Mutations in a minibinder against acyl-homoserine-lactone synthase

The target is acyl-homoserine-lactone synthase from Pseudomonadota.

Target sequence: MFKTLVGMDSLSETETDAALAAYRYEIFVKGLGWKLPDAKNGIERDQFDRPDTLYVVASDENGAICGCARLLPTTKPYLLADVFPELLCGALAPRSSDVWELSRFATKSIKSDEQVTRGEARRRFHGLLARVARVAIENGAQRLITFTALGIERILRGMGLHVHRAGPPSMIDDEPILAMWIELDCQTLIALDVEDCRSHFGASH

Starting binder sequence: NRRRIIEAILRRMRRKLRRRGISEEAIESILEIVRAQLEFFAFFLDDDDDDDNEEVLSSFAIMYFLQILIQLRLQQQQQ

In silico complex, binder last:
Amino acid sequence: MFKTLVGMDSLSETETDAALAAYRYEIFVKGLGWKLPDAKNGIERDQFDRPDTLYVVASDENGAICGCARLLPTTKPYLLADVFPELLCGALAPRSSDVWELSRFATKSIKSDEQVTRGEARRRFHGLLARVARVAIENGAQRLITFTALGIERILRGMGLHVHRAGPPSMIDDEPILAMWIELDCQTLIALDVEDCRSHFGASH
Amino acid sequence: NRRRIIEAILRRMRRKLRRRGISEEAIESILEIVRAQLEFFAFFLDDDDDDDNEEVLSSFAIMYFLQILIQLRLQQQQQ
Repeated sequence: MFKTLVGMDSLSETETDAALAAYRYEIFVKGLGWKLPDAKNGIERDQFDRPDTLYVVASDENGAICGCARLLPTTKPYLLADVFPELLCGALAPRSSDVWELSRFATKSIKSDEQVTRGEARRRFHGLLARVARVAIENGAQRLITFTALGIERILRGMGLHVHRAGPPSMIDDEPILAMWIELDCQTLIALDVEDCRSHFGASH
Repeated sequence: NRRRIIEAILRRMRRKLRRRGISEEAIESILEIVRAQLEFFAFFLDDDDDDDNEEVLSSFAIMYFLQILIQLRLQQQQQ
């Protein structure tokens, strides 16, 4: 099951919003909480969690969060441009209503005793990407910008997504990282099995 | 064979985390998360190509490590 959450106020006012903040803390911060200034009360947020931020939240049949992603409009500050601009290698950071940034992507249950089959893991990863693409398109995006490990480019391309580099790989703390475009075109939507968006772009196959 | 690749990746990550002065308690928590992520993404692996499997699994480990780097940079900007 997928939910779309909009904005900081929505995040702070429901039990789902509190659960998402706790999930992000567990996935992204818990291992670092000892050495970082407190992410107070086991909650993870950053300056990019704003009223116009979009969140995609995946829940299992019991309502427990098992995946998340964040979408930021590039018409406002976003992670790549403010925190890792060197990955653009001198190119201007995109700032357009048809470009959104994807960040904070995770597919894993917090519940440590859950056994997940390979088939279920693939469905969660694929399904979350498909929902991210649909939500981004519904909000006017034609492309996503993101940054990740070099090998993720090959994995997404092997899934059939239309991806290409926004800059060459750079070594960040001895790890190969790159900024990358995901085109939300017919190729990507077909690869993610997003049928309604295929009708939106017409039957140009 | 996949277990051997995963353990090698975790050993390398442990060394990197120690060099950054992260406590052993925090390192244990981080590696537990990374191990679960590597097992979760095993569906991308090719049973007959250990070099490709290592690259794939390393990429997912780096993806998580990147989240750690993001948090560290965000802290520096707030200082």

All structures and binding outcomes here are computed predictions, not experimental measurements.

Round 1. F60Y+Y64W changes two aromatics in binder helix 3: F60 packs against target F125, I152 and I155, and Y64 hydrogen-bonds to the target I27 backbone. Here the pair keeps predicted binding steady, and the baseline stands. W64 packs against target I27, F28 and A106, while Y60 only grazes T107 and I152, so a gain at one site may offset a loss at the other.

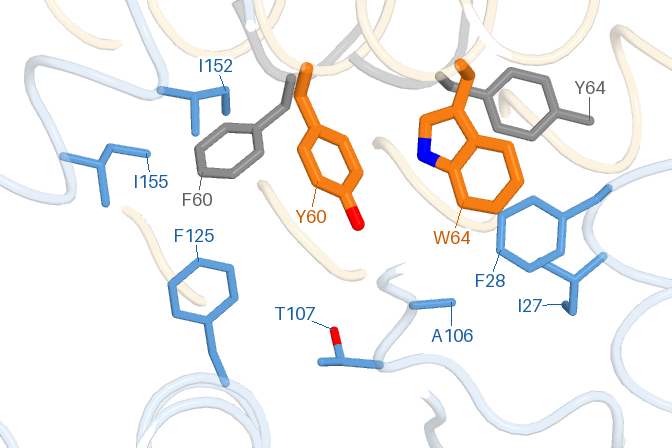
F60Y+Y64W near target I27, F28, A106, F125 and I152, with old side chains gray, new ones orange and target residues blue. Dashes in these pictures mark polar contacts in a single prediction; a bond that most other predictions lack is treated as absent in the text.

Round 2. A26L+E55Q replaces a helix 2 alanine that brushes target G31 and W34, and a helix 3 glutamate salt-bridged to target R154. It seems that the pair, placed in the baseline, is inconsequential for predicted binding, and it is not kept. L26 packs on target G31 and L32, and Q55 hydrogen-bonds to R154, which may substitute for the charge pair.

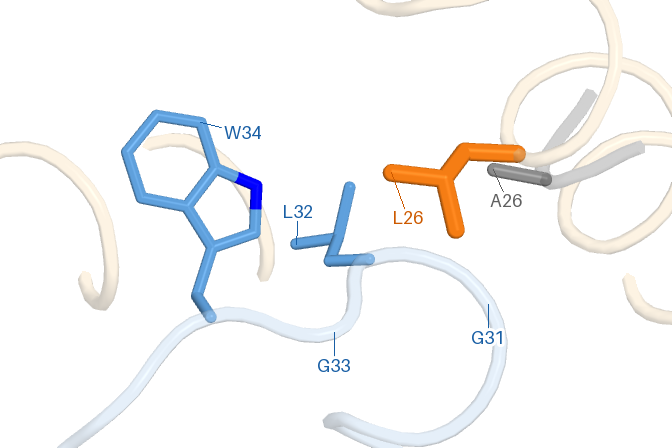
A26L beside target G31, L32, G33 and W34.

Round 3. L45M+M63P alters a loop leucine in slight contact with target R118 and a helix 3 methionine resting on target I152. Scoring the pair suggests poorer binding, and it is dropped. The M45 backbone hydrogen-bonds to R118, but P63 has no stable target contact. Proline lacks a backbone NH and may distort the main binding helix, although its effect is not isolated.

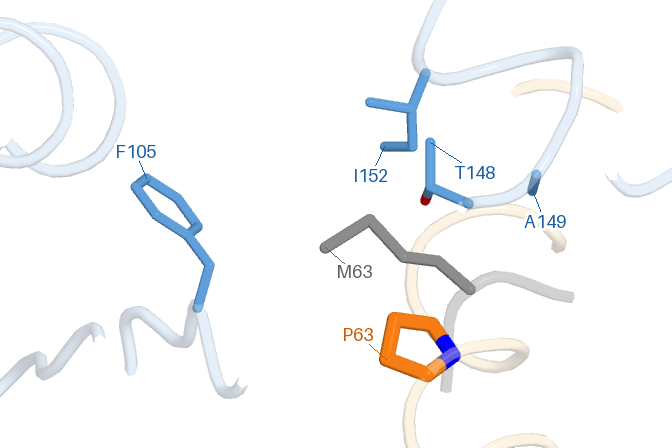
M63P near target F105, T148, A149 and I152.

Round 4. F43V+Q77L changes helix 2 F43, which lies against target R118, and helix 3 Q77, which hydrogen-bonds to the target D82 backbone. Here predicted binding holds steady, leaving the baseline as it is. V43 packs on target R118 and A121 and makes backbone hydrogen bonds to R118 and R122, perhaps compensating for L77, which merely skims target D82 and V83.

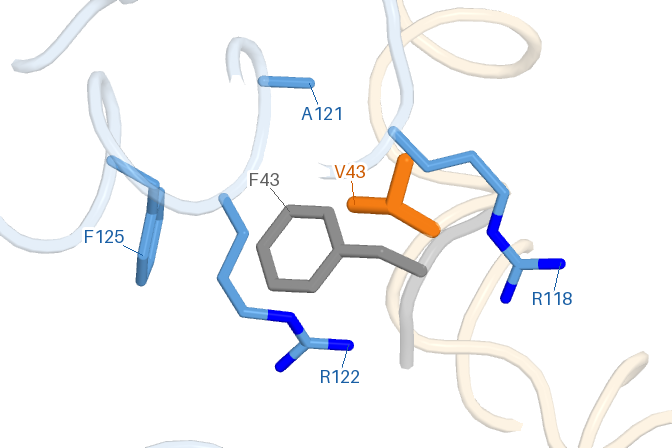
F43V with target R118, A121, R122 and F125.

Round 5. I22K+F44W replaces a loop isoleucine that grazes target L32 and K35, and a helix 2 phenylalanine packed on target F125. The pair seems inconsequential for predicted binding and is not adopted. K22 stays peripheral, while W44 retains F125 and adds target R122. The larger ring appears to fit without offering an advantage.

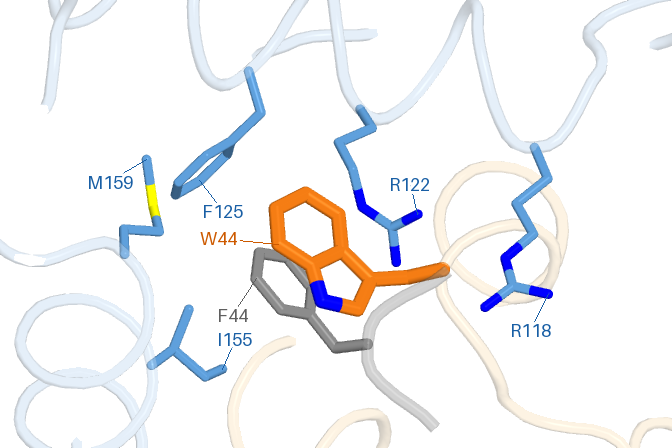
F44W near target R118, R122, F125 and I155.

Round 6. I33Y+Q67D changes helix 2 I33, in marginal contact with target E26 and I27, and helix 3 Q67, which packs on target F28 and hydrogen-bonds to target R104. Scoring the pair suggests better binding, and it enters the baseline. Y33 packs on target I27, G31 and L32. D67 touches target W34 in this model and forms a salt bridge with R104 in later ones. Added aromatic packing and a complementary charge are both plausible causes.

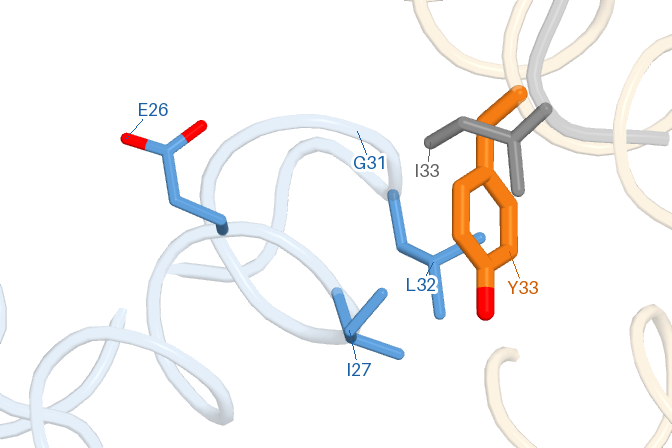
I33Y beside target E26, I27, G31 and L32.

Round 7. I68M+I70M replaces two helix 3 isoleucines, I68 on target L32 and W34, and I70 on target F84 and F147. Here predicted binding falls sharply, and the pair is discarded. M68 keeps only L32, while M70 trades F147 for target L79 and R104. The long, flexible side chains may fit poorly, but the contacts do not readily explain so large a drop.

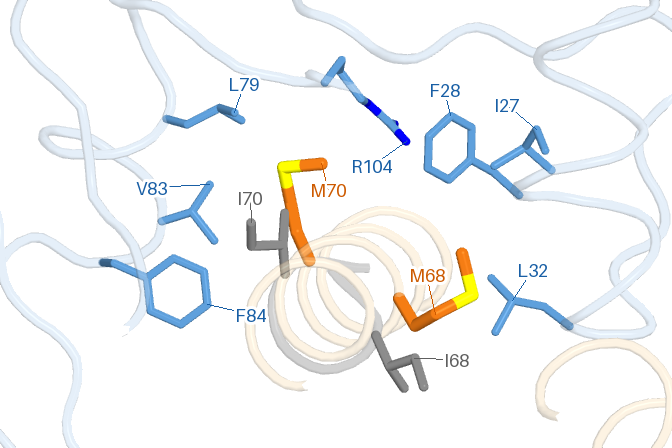
I68M+I70M among target F28, L32, L79, F84 and R104.

Round 8. F44D+Q71V changes helix 2 F44, now packed on target F125, I155 and M159, and helix 3 Q71, which lies on target W34 and L36. It seems that the pair is favorable to predicted binding, and it joins the baseline. V71 keeps the same partners, whereas D44 hydrogen-bonds to the backbone of target G119, A121 and R122. These lie at the start of a target helix, where exposed NH groups suit a carboxylate. Binder F40, F41 and F43 also gain packing nearby. Helix capping is a likely explanation, though V71 may contribute.

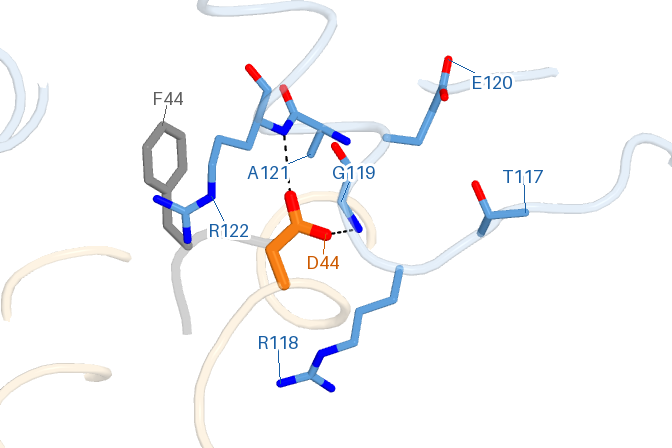
F44D near target G119, E120, A121 and R122, with the old binder laid onto the new pose.

Round 9. D52Y+R73V removes two helix 3 charges. D52 pairs with target R154, while R73 pairs with target E86, packs on target V83 and F84, and hydrogen-bonds to the V83 backbone. Scoring the pair suggests unchanged binding, so the baseline stays. Y52 only brushes R154, and V73 retains just the V83 packing. These salt bridges may be too exposed to water to contribute much.

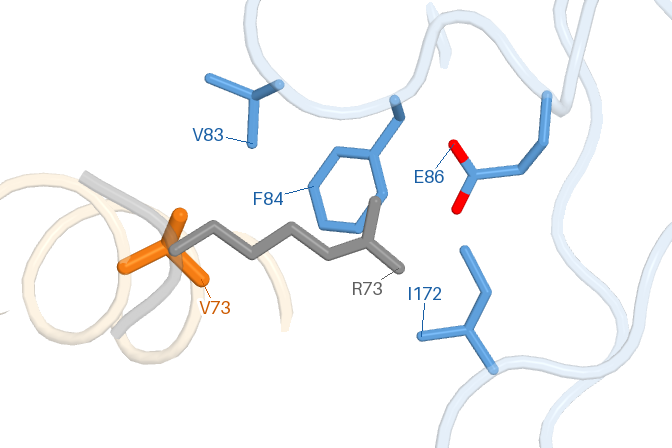
R73V with target V83, F84 and E86.

Round 10. E55D+S59A trims two helix 3 residues, E55 salt-bridged to target R154 and S59 packed on target G151 and I152. Here predicted binding stays level, and neither mutation is retained. D55 preserves the salt bridge and A59 the packing, suggesting that the serine hydroxyl is dispensable.

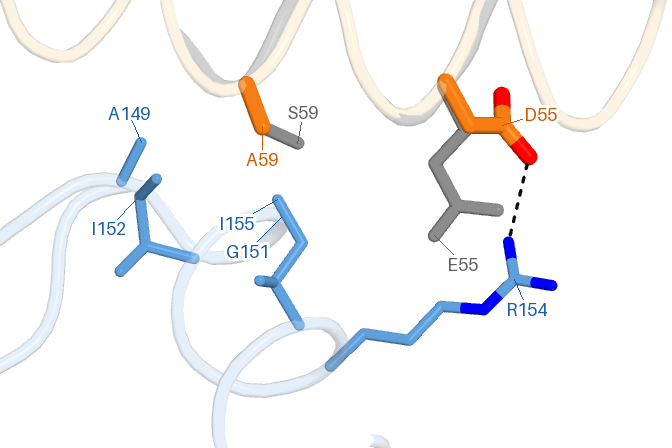
E55D+S59A near target G151, I152 and R154.

Round 11. A26F+F40V changes two helix 2 positions: A26 touches target G33, and F40 packs on target V116, E120, A121 and R124. The pair seems unfavorable to predicted binding and is set aside. F26 adds target G31 and L32, but V40 reaches only target S109 and A121. Losing the ring at 40 probably costs packing, although crowding by F26 cannot be excluded.

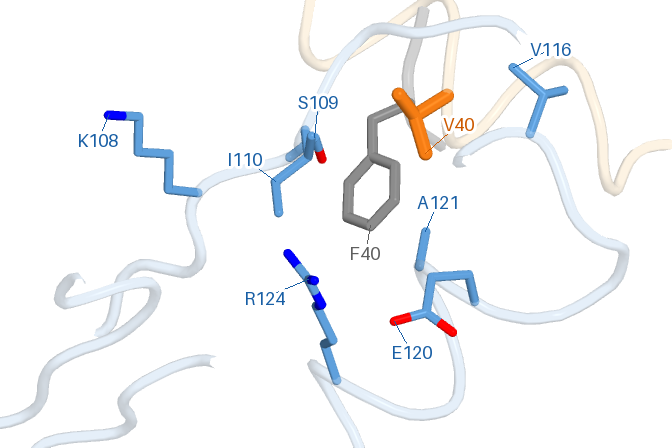
F40V near target S109, V116, E120, A121 and R124.

Round 12. D67T+I68G alters neighbors in helix 3. D67 packs on target F28 and pairs with target R104, and I68 rests on target L32. Scoring the pair suggests much poorer binding, and the baseline is retained. T67 keeps F28 without the salt bridge, and G68 scarcely reaches target L32 and W34. Lost charge pairing, lost packing and glycine's tendency to loosen a helix could each contribute.

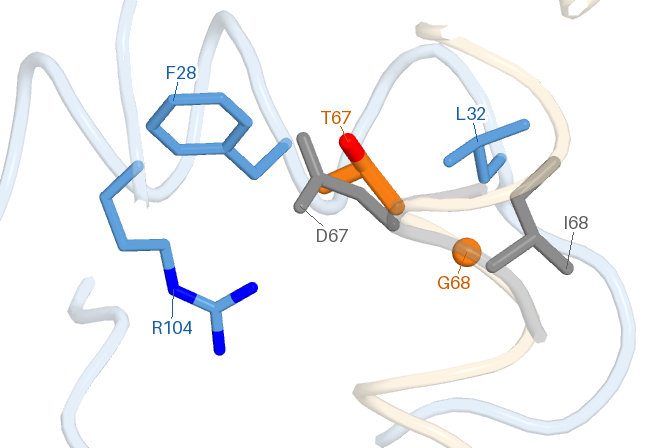
D67T+I68G with target F28, L32 and R104.

Round 13. G21N+I68V changes a loop glycine with no stable target contact and helix 3 I68, which packs on target L32. Here predicted binding is essentially unchanged, and the pair is not carried forward. N21 also makes no lasting contact, while V68 packs on target F28. A compact, branched hydrophobic residue appears sufficient at 68.

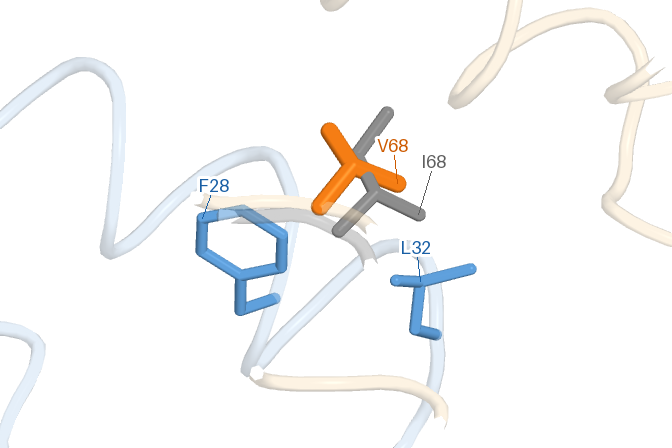
I68V near target F28 and L32.

Round 14. D44Q+Q75R replaces helix 2 D44, hydrogen-bonded to the backbone of target G119, A121 and R122, and helix 3 Q75, hydrogen-bonded to the target K35 backbone. It seems that the pair is strongly unfavorable to predicted binding, and it is rejected. Q44 only packs on A121, R75 has no stable partner, and binder Y33, F40 and F41 lose contacts. Because the Q75 bond also disappears without penalty in round 9, loss of the cap is the likelier cause.

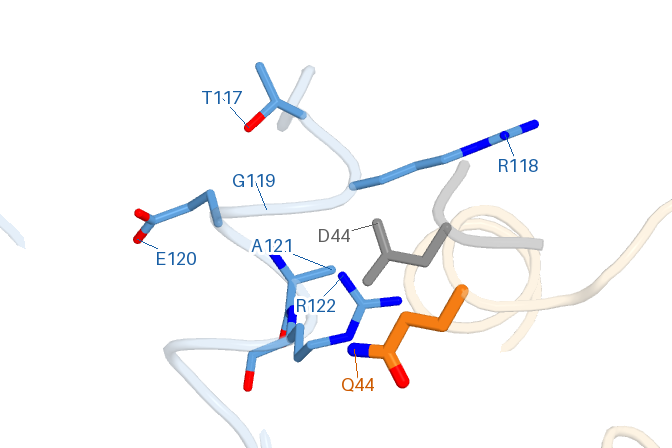
D44Q beside target G119, A121 and R122.

Round 15. F41Y+D44P changes helix 2 F41, packed on target A121, and D44, which binds the adjacent target backbone. Scoring the pair suggests far poorer binding, and it is dropped. The binder cannot be placed reliably, so new contacts are unknown. Proline has no side-chain acceptor for capping and may disturb helix 2, though Y41 could share responsibility.

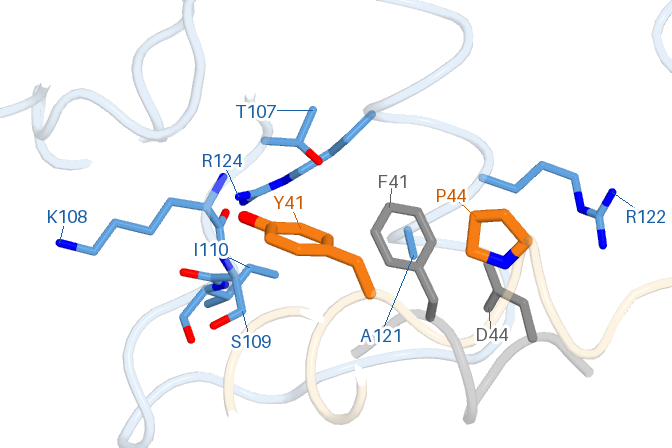
F41Y+D44P near target T107, S109, A121 and R122, with the variant laid onto the earlier design's pose.

Round 16. A36E+F40Y alters helix 2 at A36, which has no stable target contact, and F40, which lies on target V116, E120, A121 and R124. Here predicted binding remains steady, as does the baseline. E36 grazes target S109 and S112, and Y40 packs on S109 and A121. V40 has the same partners in round 11, so ring bulk may matter more than the particular residues touched.

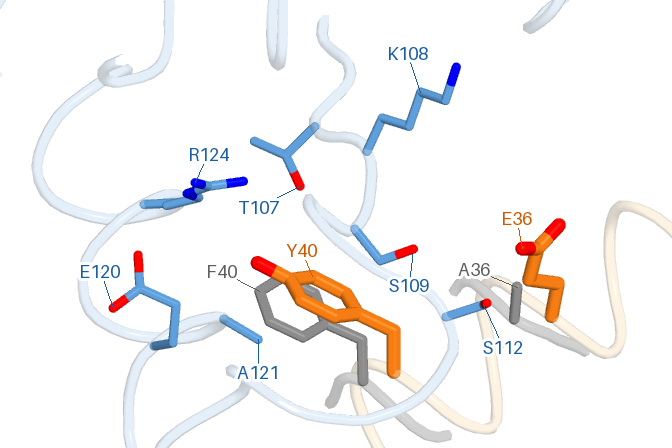
A36E+F40Y near target S109, S112, A121 and R124.

Round 17. D44E+L45E lengthens the helix 2 aspartate bound to the target G119, A121 and R122 backbone, and charges a loop position that brushes target R118. The pair seems highly unfavorable to predicted binding and is discarded. No dependable pose emerges. E44 preserves the charge, so capping may require aspartate's shorter reach, but E45 is not tested alone.

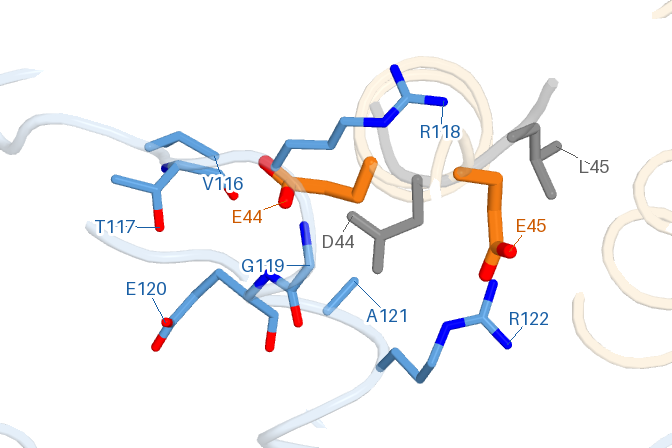
D44E+L45E near target R118, G119, A121 and R122, with the variant laid onto the earlier design's pose.

Round 18. I22V+I70S changes loop I22, which has no stable target contact, and helix 3 I70, packed on target L79, F84 and F147. Scoring the pair suggests better binding, and it becomes the baseline. V22 stays off the interface. S70 still touches L79 and F84 and adds a hydrogen bond to target R104, while binder L69 gains F84. A small polar residue may suit the space beside this arginine better than isoleucine or the methionine of round 7, although V22 could act indirectly.

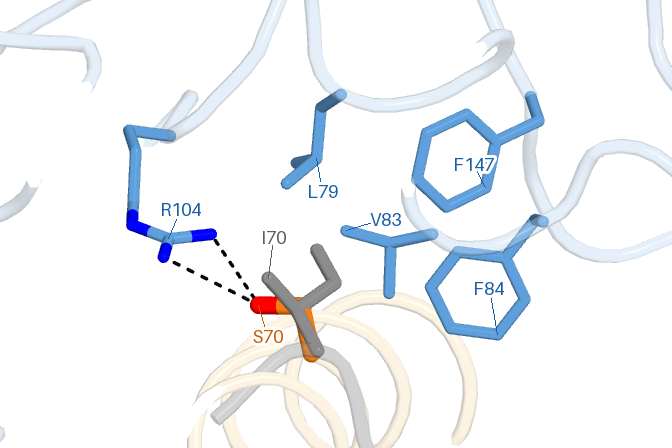
I70S among target L79, F84, R104 and F147.

The best design carries I22V+I33Y+F44D+Q67D+I70S+Q71V. It has a confidently modelled interface and is predicted to bind far better than the starting design.

Final binder sequence: NRRRIIEAILRRMRRKLRRRGVSEEAIESILEYVRAQLEFFAFDLDDDDDDDNEEVLSSFAIMYFLDILSVLRLQQQQQ

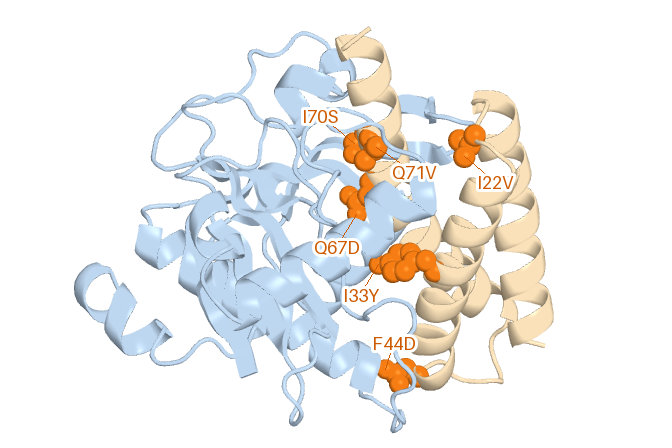
The final complex, with the target pale blue, the binder pale orange and side chains that differ from the start as orange spheres.

The predictions favor short polar side chains at two sites, with the caveat that mutations are only tested in pairs. One is aspartate at binder position 44, capping the target backbone at G119, A121 and R122. The other is aspartate at 67 with serine at 70, both engaging target R104.

Around these, the models favor hydrophobic packing: aromatics at binder 33 on target I27 and at 40 near target A121, isoleucine or valine at 68 near target F28 and L32, and valine at 71 beside target W34. Binder F60 and M63 cover target I152, and L66 lies on target F147, T148 and I177. Binder K16, R19 and R20 complement the acidic target stretch D173 to E175, although these residues and L66 are never varied. Charges at binder 52, 55 and 73 appear replaceable.

The predictions disfavor pairs that put glutamine, glutamate or proline in place of D44, proline at 63, valine at 40 with phenylalanine at 26, threonine at 67 with glycine at 68, or methionine at both 68 and 70.